# Side-chain swaps in a nanobody against a polymerase beta nucleotidyltransferase domain

Target, a polymerase beta nucleotidyltransferase domain-containing protein from Gammaproteobacteria: MIVLEVEYLNQVRSILRDWVPNCEVWAFGSRVHQRGLKPFSDLDLVFITEQPLDEAYCGMIKEAFSESDLPIRVDIADWSLLSDSFRELILKEHERIQ

Starting nanobody (VHH): QVQLVESGGGLVQAGGSLRLSCAASGIIVSGIIVAWYRQDPGKQRALVARIPASGRTKYDDSVKGRFTISRDNAKNTVHLQMNSLKPEDTAVYYCNAADFDLYRAYWGQGTQVTVSS

This is the structural model for those sequences.
């Protein structure tokens, strides 16, 4: 379960559908495992990529989240760029959002 | 090879209108994200208007109700209708397209809009 208002989750899904409709995306971090969760905690997302996303394209996705009405920041990680140890942590506790 | 070519800029008096056009080749504008950005001297480009594939259009607050972004899929063209122009709208305007299948974004060379008092 992702701990975030449904309205905000729907906005997140809408942006993801616009920019990366064919990419599997997981939520992880405190909004999933709920340790250290605060009202304005970031939403941590990872794009399940086979190769790194183009940096300029990824920047436009981050801009789209920044331009939104969301009251929290959305952090985007690229699976292809993550260490094996970080991937293992995410695998233990994540929720698919797309 | 993808190309975006802007046209329709120029000098106009305050209160006037301009219609910017962006002709695309090498990419199909239907079903992708298209946008117009502006750049003021010494600043980074700023979003003016965007149409995602879903059609839920986004406008910067300063242009809401005055500008309309649209796409003409038959002509493979993106437009920005600019009404009630103000001197503050003076900038270089850039067409932008983002292809979510290739994860690539493309820019035109820009067109100058100058609004006189």
């Amino acid at each position: 379960m992702i701990v975030l208002e449904v309205e905000y989750l729907n906005q997140v899904r809408s942006i993801l559908r616009d920019w990366v409709p064919n990419c599997e995306v997981w939520a992880f971090g405190s909004r999933v495992h709920q340790r250290g969760l605060k009202p304005f905690s970031d939403l941590d997302l990872v794009f399940i990529t086979e190769q790194p996303l183009d940096e300029a394209y990824c920047g436009m996705i981050k801009e789209a989240f920044s331009e939104s009405d969301l009251p929290i920041r959305v952090d985007i990680a690229d699976w292809s760029l993550l260490s094996d140890s970080f991937r293992e942590l995410i695998l233990k506790e994540h929720e698919r959002i797309q | 090879q993808v190309q975006l070519v802007e046209s329709g800029g120029g000098l106009v008096q305050a209160g006037g209108s301009l219609r910017l056009s962006c002709a695309a080749s090498g990419i199909i504008v239907s079903g992708i994200i298209v946008a117009w950005y502006r750049q003021d001297p010494g600043k980074q480009r700023a979003l003016v208007a965007r149409i995602p594939a879903s059609g839920r259009t986004k406008y910067d607050d300063s242009v809401k109700g005055r500008f309309t972004i649209s796409r003409d899929n038959a002509k493979n063209t993106v437009h920005l209708q600019m009404n009630s122009l103000k001197p503050e709208d003076t900038a270089v305007y850039y067409c932008n397209a983002a292809d979510f299948d290739l994860y690539r974004a493309y820019w035109g060379q820009g067109t100058q809009v100058t609004v006189s008092s």

The site spans helical target residues, including D18, W19, Y57, M60, E63 and E67, and loop residues V20 to C23, L53 and D54. The nanobody meets it with its three CDR loops and part of its framework. Numbering runs sequentially along each chain.

All structures and outcomes here are computed predictions, not measurements. Each swap changes one binder residue in the working design, the best so far, and is compared against it.

## A105W

Q: Binder A105, in CDR3, only grazes target Y57 and M60. In which direction does A105W push predicted binding?

A: Sharply downward. No reliable bound arrangement emerges, probably because the bulky indole cannot fit where a methyl group sat. The swap is dropped.

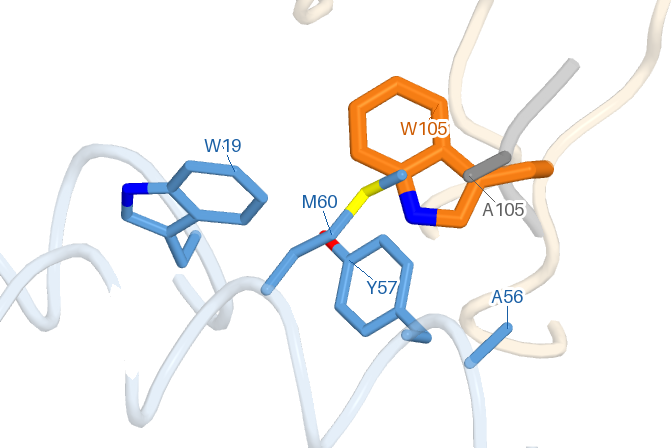
A105W near target W19, Y57 and M60, with the old side chain gray, the new one orange and target residues blue. Here and below, any dashes link polar atoms that lie close in one sampled model; the text goes by what most predictions agree on, which may be fewer bonds.

## I33D

Q: Binder I33, in CDR1, rests against target W19. Is the I33D variant predicted to bind less well than the working design?

A: Yes, much less well, and its placement is uncertain. A short, charged side chain is likely a poor partner for tryptophan's ring. I33 stays.

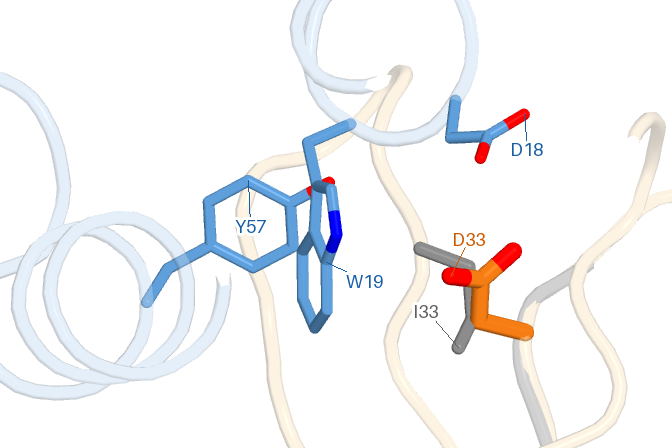
I33D, overlaid on the earlier design's pose, near target D18, W19 and Y57.

## F100L with P52

Q: Binder F100, in CDR3, contacts target W19 and P21. What does F100L do to complex formation?

A: It is predicted to leave it about unchanged. Leucine keeps W19 but misses P21. Binder Y103 picks up target P21 and the N22 backbone, while binder A98, D101 and R104 lose contacts. Gains and losses may cancel, and F100 stays.

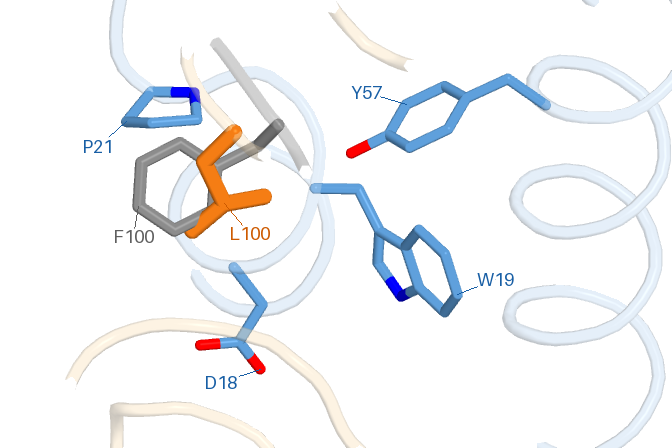
F100L beside target W19 and P21.

## I33L

Q: Binder I33 leans on target W19. What does I33L do to the interaction?

A: It loosens the modelled interaction. Leucine touches target D18 and W19, and binder Y103 gains contacts, but binder Y37, L47 and S54 let go of target E63, E67 and D18, respectively. Moving the side chain's branch point may shift how the nanobody sits. I33 stays.

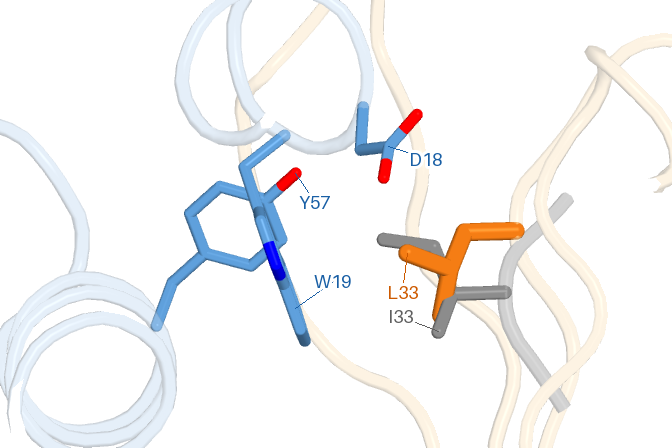
I33L beside target D18 and W19.

## P52Y

Q: Binder P52, in CDR2, lies against target D18. Is P52Y likely to strengthen binding?

A: Yes, binding is predicted to improve. Tyrosine reaches both D18 and W19 on the target. The added ring contact appears to outweigh losing binder L47's contact with target E67 and binder S54's hydrogen bond to D18. Y52 joins the working design.

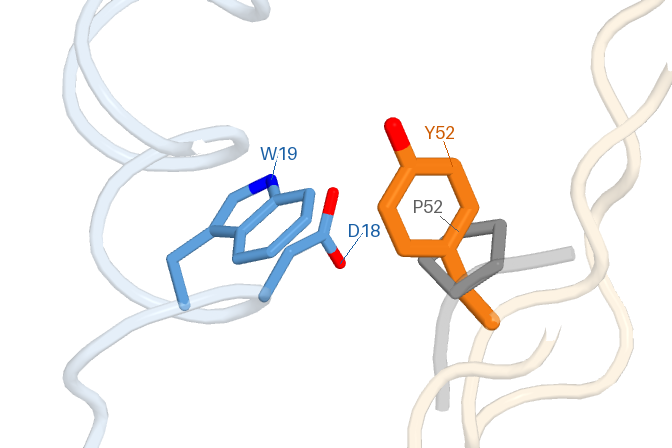
P52Y beside target D18 and W19.

## I33Y

Q: Binder I33 also meets target W19. Which way does I33Y move predicted binding?

A: Steeply downward, with no dependable model of the complex. A ring that suits position 52 may simply be too large at 33. The swap is set aside.

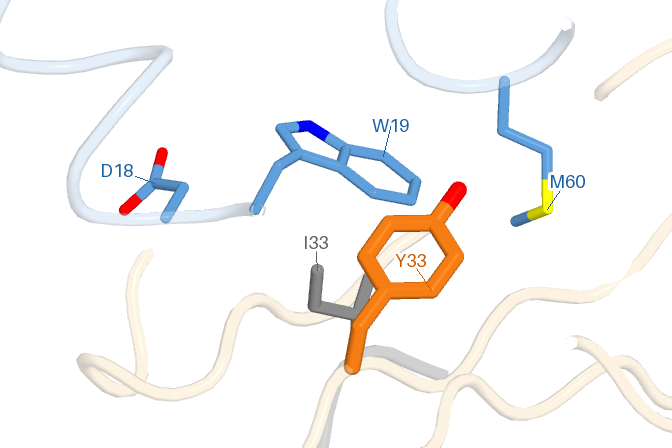
I33Y near target D18, W19 and M60.

## I33E

Q: Binder I33 offers target W19 a hydrocarbon surface. Is the I33E variant expected to bind less well than the working design?

A: Yes, far less well, and no trustworthy pose is found. Glutamate is longer than aspartate but still puts negative charge by W19 and near the target's acidic D18, a likely mismatch. I33 stays.

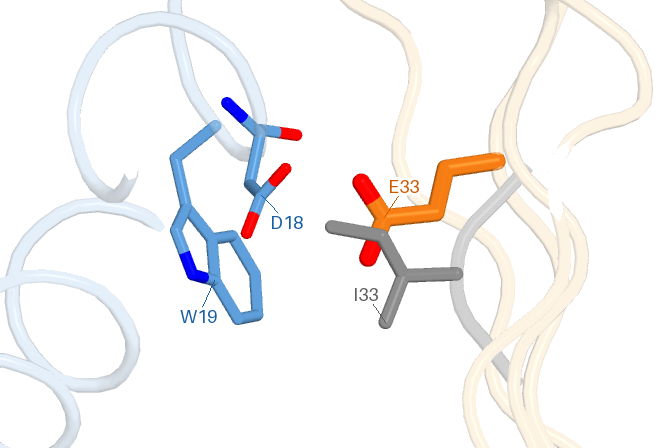
I33E near target D18 and W19.

## I33Q

Q: With binder I33 sitting against target W19, how does I33Q affect complex formation?

A: It is predicted to be strongly disfavored. Glutamine touches W19 and hydrogen-bonds to the target's D18 backbone, but binder Y52 loses W19. Even an uncharged polar group seems a poor trade for isoleucine's close fit. I33 stays.

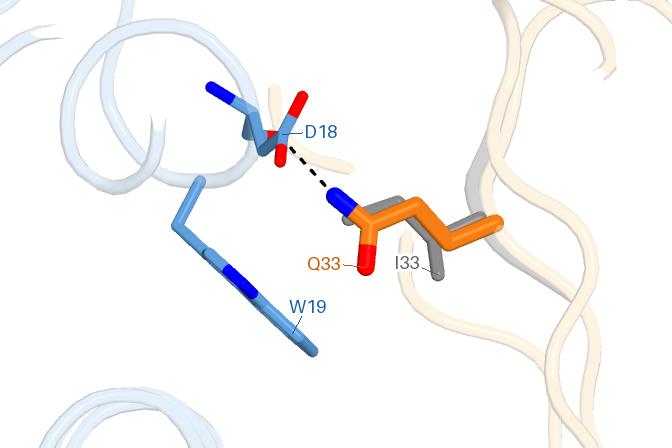
I33Q beside target D18 and W19.

## Y52N

Q: Binder Y52 covers target D18 and W19. What does Y52N do to the interaction?

A: It loosens the predicted interaction. Asparagine touches and hydrogen-bonds to D18 but misses W19, and binder F100 slips off W19 too. Covering the tryptophan seems worth more than the new bond. Y52 stays.

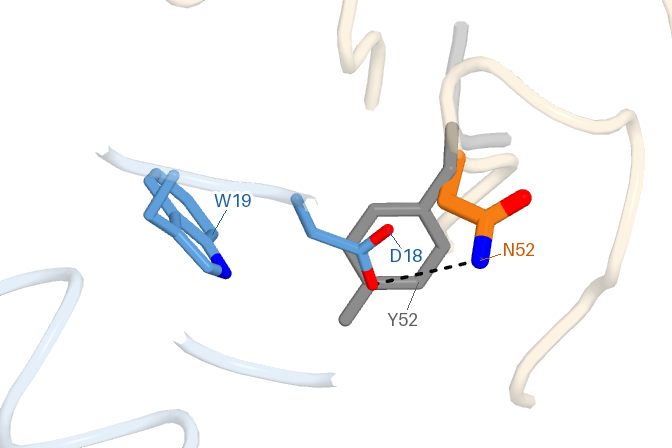
Y52N beside target D18 and W19.

## F100L with Y52

Q: Binder F100 contacts target W19 and P21, now with Y52 in CDR2. Is F100L likely to strengthen binding?

A: Yes, the prediction improves. This time leucine holds both W19 and P21. Binder Y103 again gains target P21 and the N22 backbone, and only binder D101's hydrogen bond to N22 is lost. The smaller side chain may give Y103 room, with a payoff that depends on the surrounding residues. L100 is carried forward.

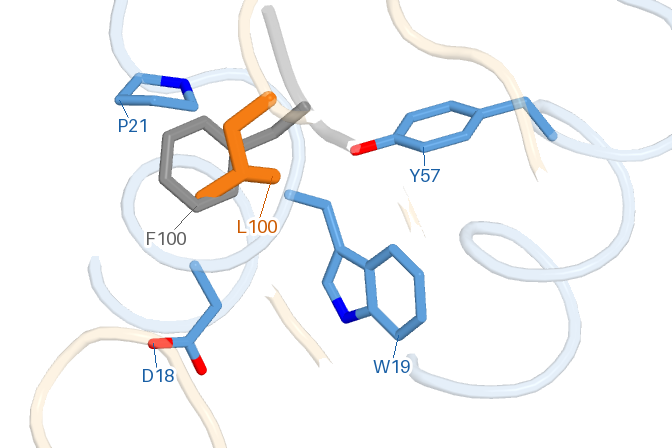
F100L near target D18, W19, P21 and Y57.

## L100K

Q: Binder L100 bridges target W19 and P21. In which direction does L100K push predicted binding?

A: Downward. Lysine keeps only P21, and binder Y103 loses target P21 and the N22 backbone. Binder R50 gains a salt bridge to target E63 and binder D101 regains N22, but these apparently cannot replace the nonpolar packing. L100 stays.

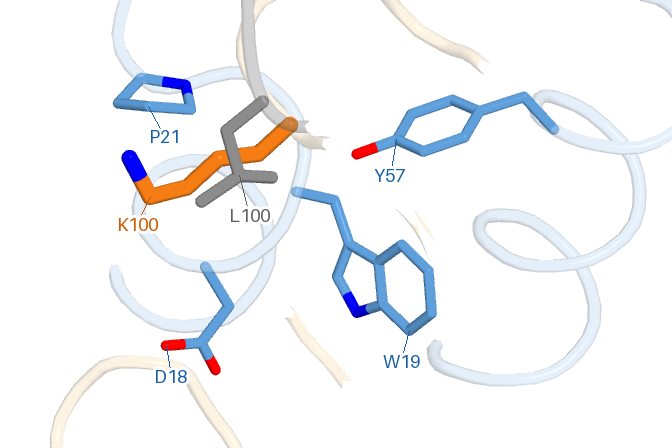
L100K beside target W19 and P21.

## Y103E

Q: Binder Y103, in CDR3, touches target V20, P21, L53 and Y57 and hydrogen-bonds to the N22 and C23 backbone. Is the Y103E variant predicted to bind less well?

A: Yes, less well. Glutamate retains only L53 and Y57, though binder N96 now meets target M60. Tyrosine probably suits this spot because its ring covers nonpolar surface while its hydroxyl can bond to the backbone. Y103 stays.

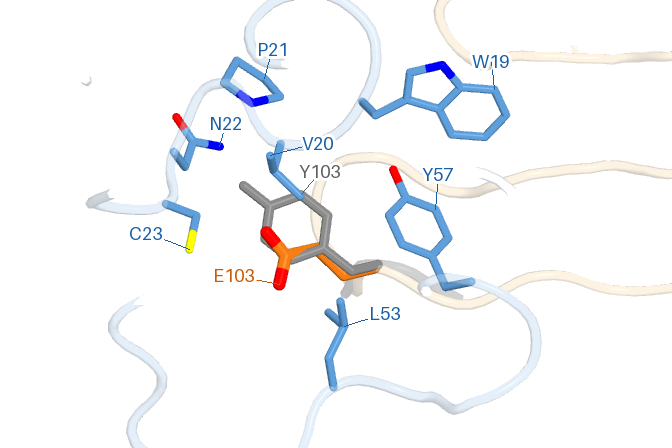
Y103E among target V20, P21, N22, C23, L53 and Y57.

## Y52F

Q: Binder Y52 lies across target D18 and W19. How does Y52F affect complex formation?

A: It is predicted to make little difference. Phenylalanine keeps both contacts, and binder K58 gains a salt bridge to target E67. The ring, rather than the hydroxyl, appears to do the work. The working design keeps Y52.

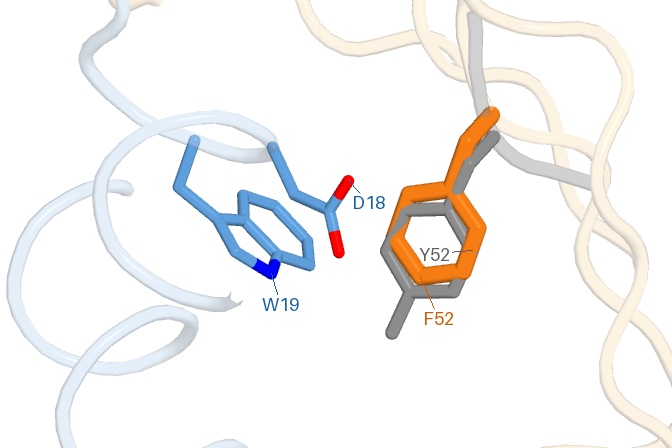
Y52F beside target D18 and W19.

## A105R

Q: Binder A105 now rests on target M60. What does A105R do to the interaction?

A: It loosens the computed interaction. Arginine touches target A56 and M60 but forms no salt bridge, and binder Y103 loses target P21. As with tryptophan, extra bulk may crowd CDR3, though flexible arginine is better tolerated. A105 stays.

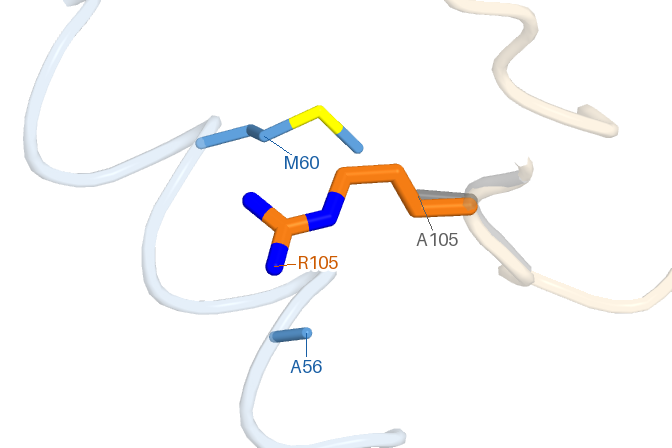
A105R beside target A56 and M60.

## R50L

Q: Binder R50, in CDR2, lies along target W19. Is R50L likely to strengthen binding?

A: No, it is predicted to weaken binding greatly. Leucine still touches W19. Binder Y103 loses target P21 and the N22 backbone, while binder K58, N96 and Y103 gain other contacts. These shifts hardly explain so large a drop. Arginine's positive charge may matter, both against the tryptophan ring and near target E67, its salt-bridge partner in the starting design. R50 stays.

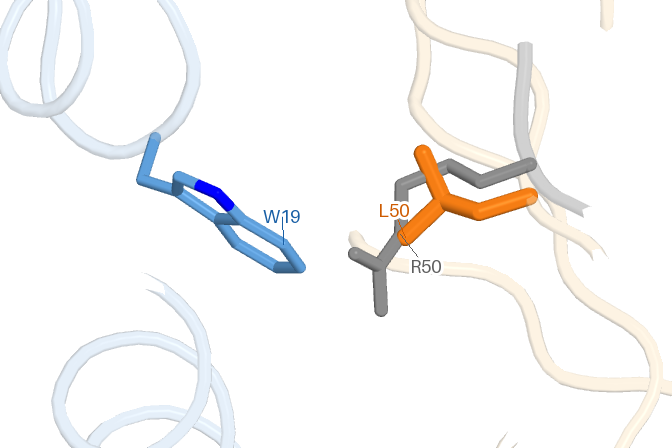
R50L beside target W19.

## L100Y

Q: Binder L100 nestles against target W19 and P21. Which way does L100Y move predicted binding?

A: Downward. Like lysine, tyrosine keeps P21 but loses W19. Binder Y103 gives up target P21 and the N22 backbone, while binder D101 regains N22. A longer, polar-tipped side chain seems to fit less well here. L100 stays.

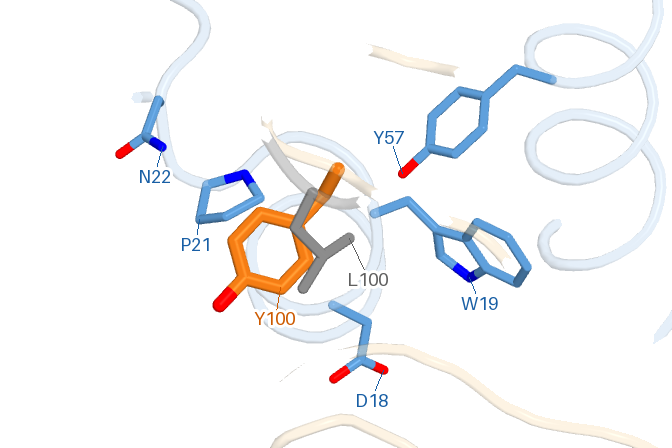
L100Y near target W19, P21 and N22.

## I32S

Q: Binder I32, in CDR1, makes no lasting contact with the target. Is the I32S variant predicted to bind less well than the working design?

A: No, it binds better in the model. Serine makes no steady contact either, but binder K58 now touches target E67 and binder Y103 packs against target C23. The benefit is presumably indirect, perhaps through the shape of CDR1. S32 joins the working design.

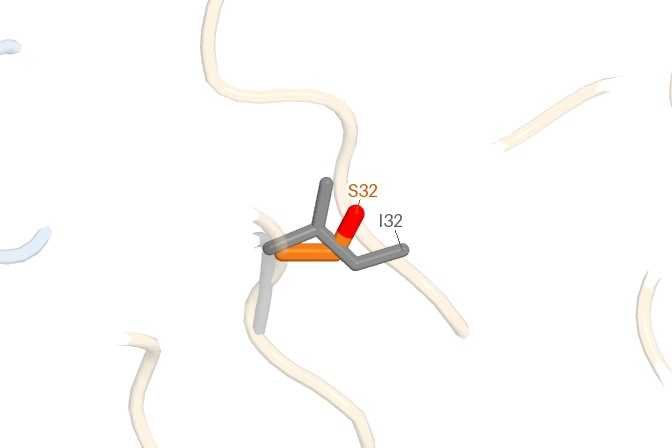
I32S, with no target residue close enough to be drawn.

## G31D

Q: Binder G31, also in CDR1, has no consistent partner on the target. What does G31D do to complex formation?

A: It is predicted to leave it essentially unaffected. Aspartate also finds no steady partner, which probably explains why its charge is tolerated here, unlike at position 33. G31 stays.

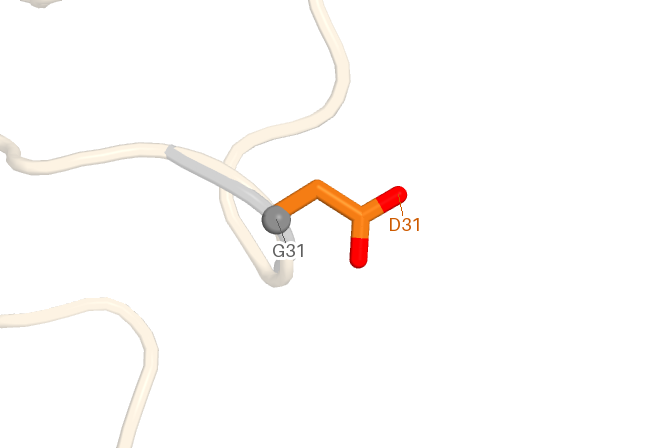
G31D, with no target residue near enough to show.

## The resulting design

The best design overall carries I32S, P52Y and F100L. It is predicted to bind far better than the starting nanobody, and its interface is modelled with confidence.

Final sequence: QVQLVESGGGLVQAGGSLRLSCAASGIIVSGSIVAWYRQDPGKQRALVARIYASGRTKYDDSVKGRFTISRDNAKNTVHLQMNSLKPEDTAVYYCNAADLDLYRAYWGQGTQVTVSS

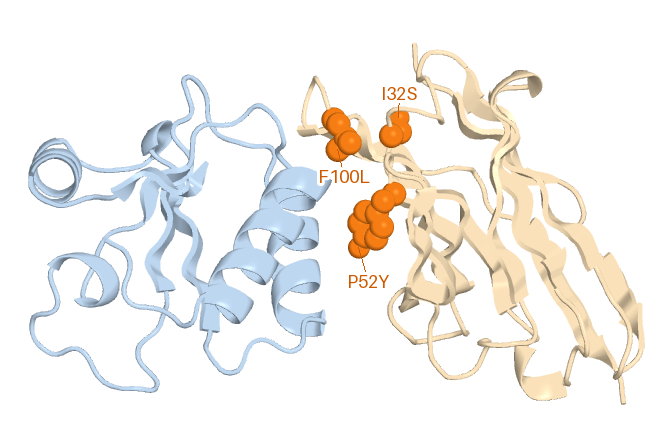
The whole final complex, with the target pale blue, the binder pale orange and side chains that differ from the start as orange spheres.

## What this target wants from a binder

The predictions favor surrounding target W19 with well-fitted side chains: isoleucine at binder position 33, arginine at 50, tyrosine or phenylalanine at 52, and leucine at 100 when paired with Y52. Binder Y103 anchors a second patch, spanning target V20 to C23, L53 and Y57.

Around these, binder R50, R56 and R104 form salt bridges with target E67, D18 and D54, respectively, though the last two pairs are untested by swaps. Small alanine is favored at binder position 105, against target M60, and serine is preferred to isoleucine at 32, away from direct contact.

The predictions argue against charge, polarity, bulk or even altered branching at binder position 33, and against removing R50's charge or the rings at 52 and 103. They also disfavor long, polar-tipped side chains at 100 and large ones at 105.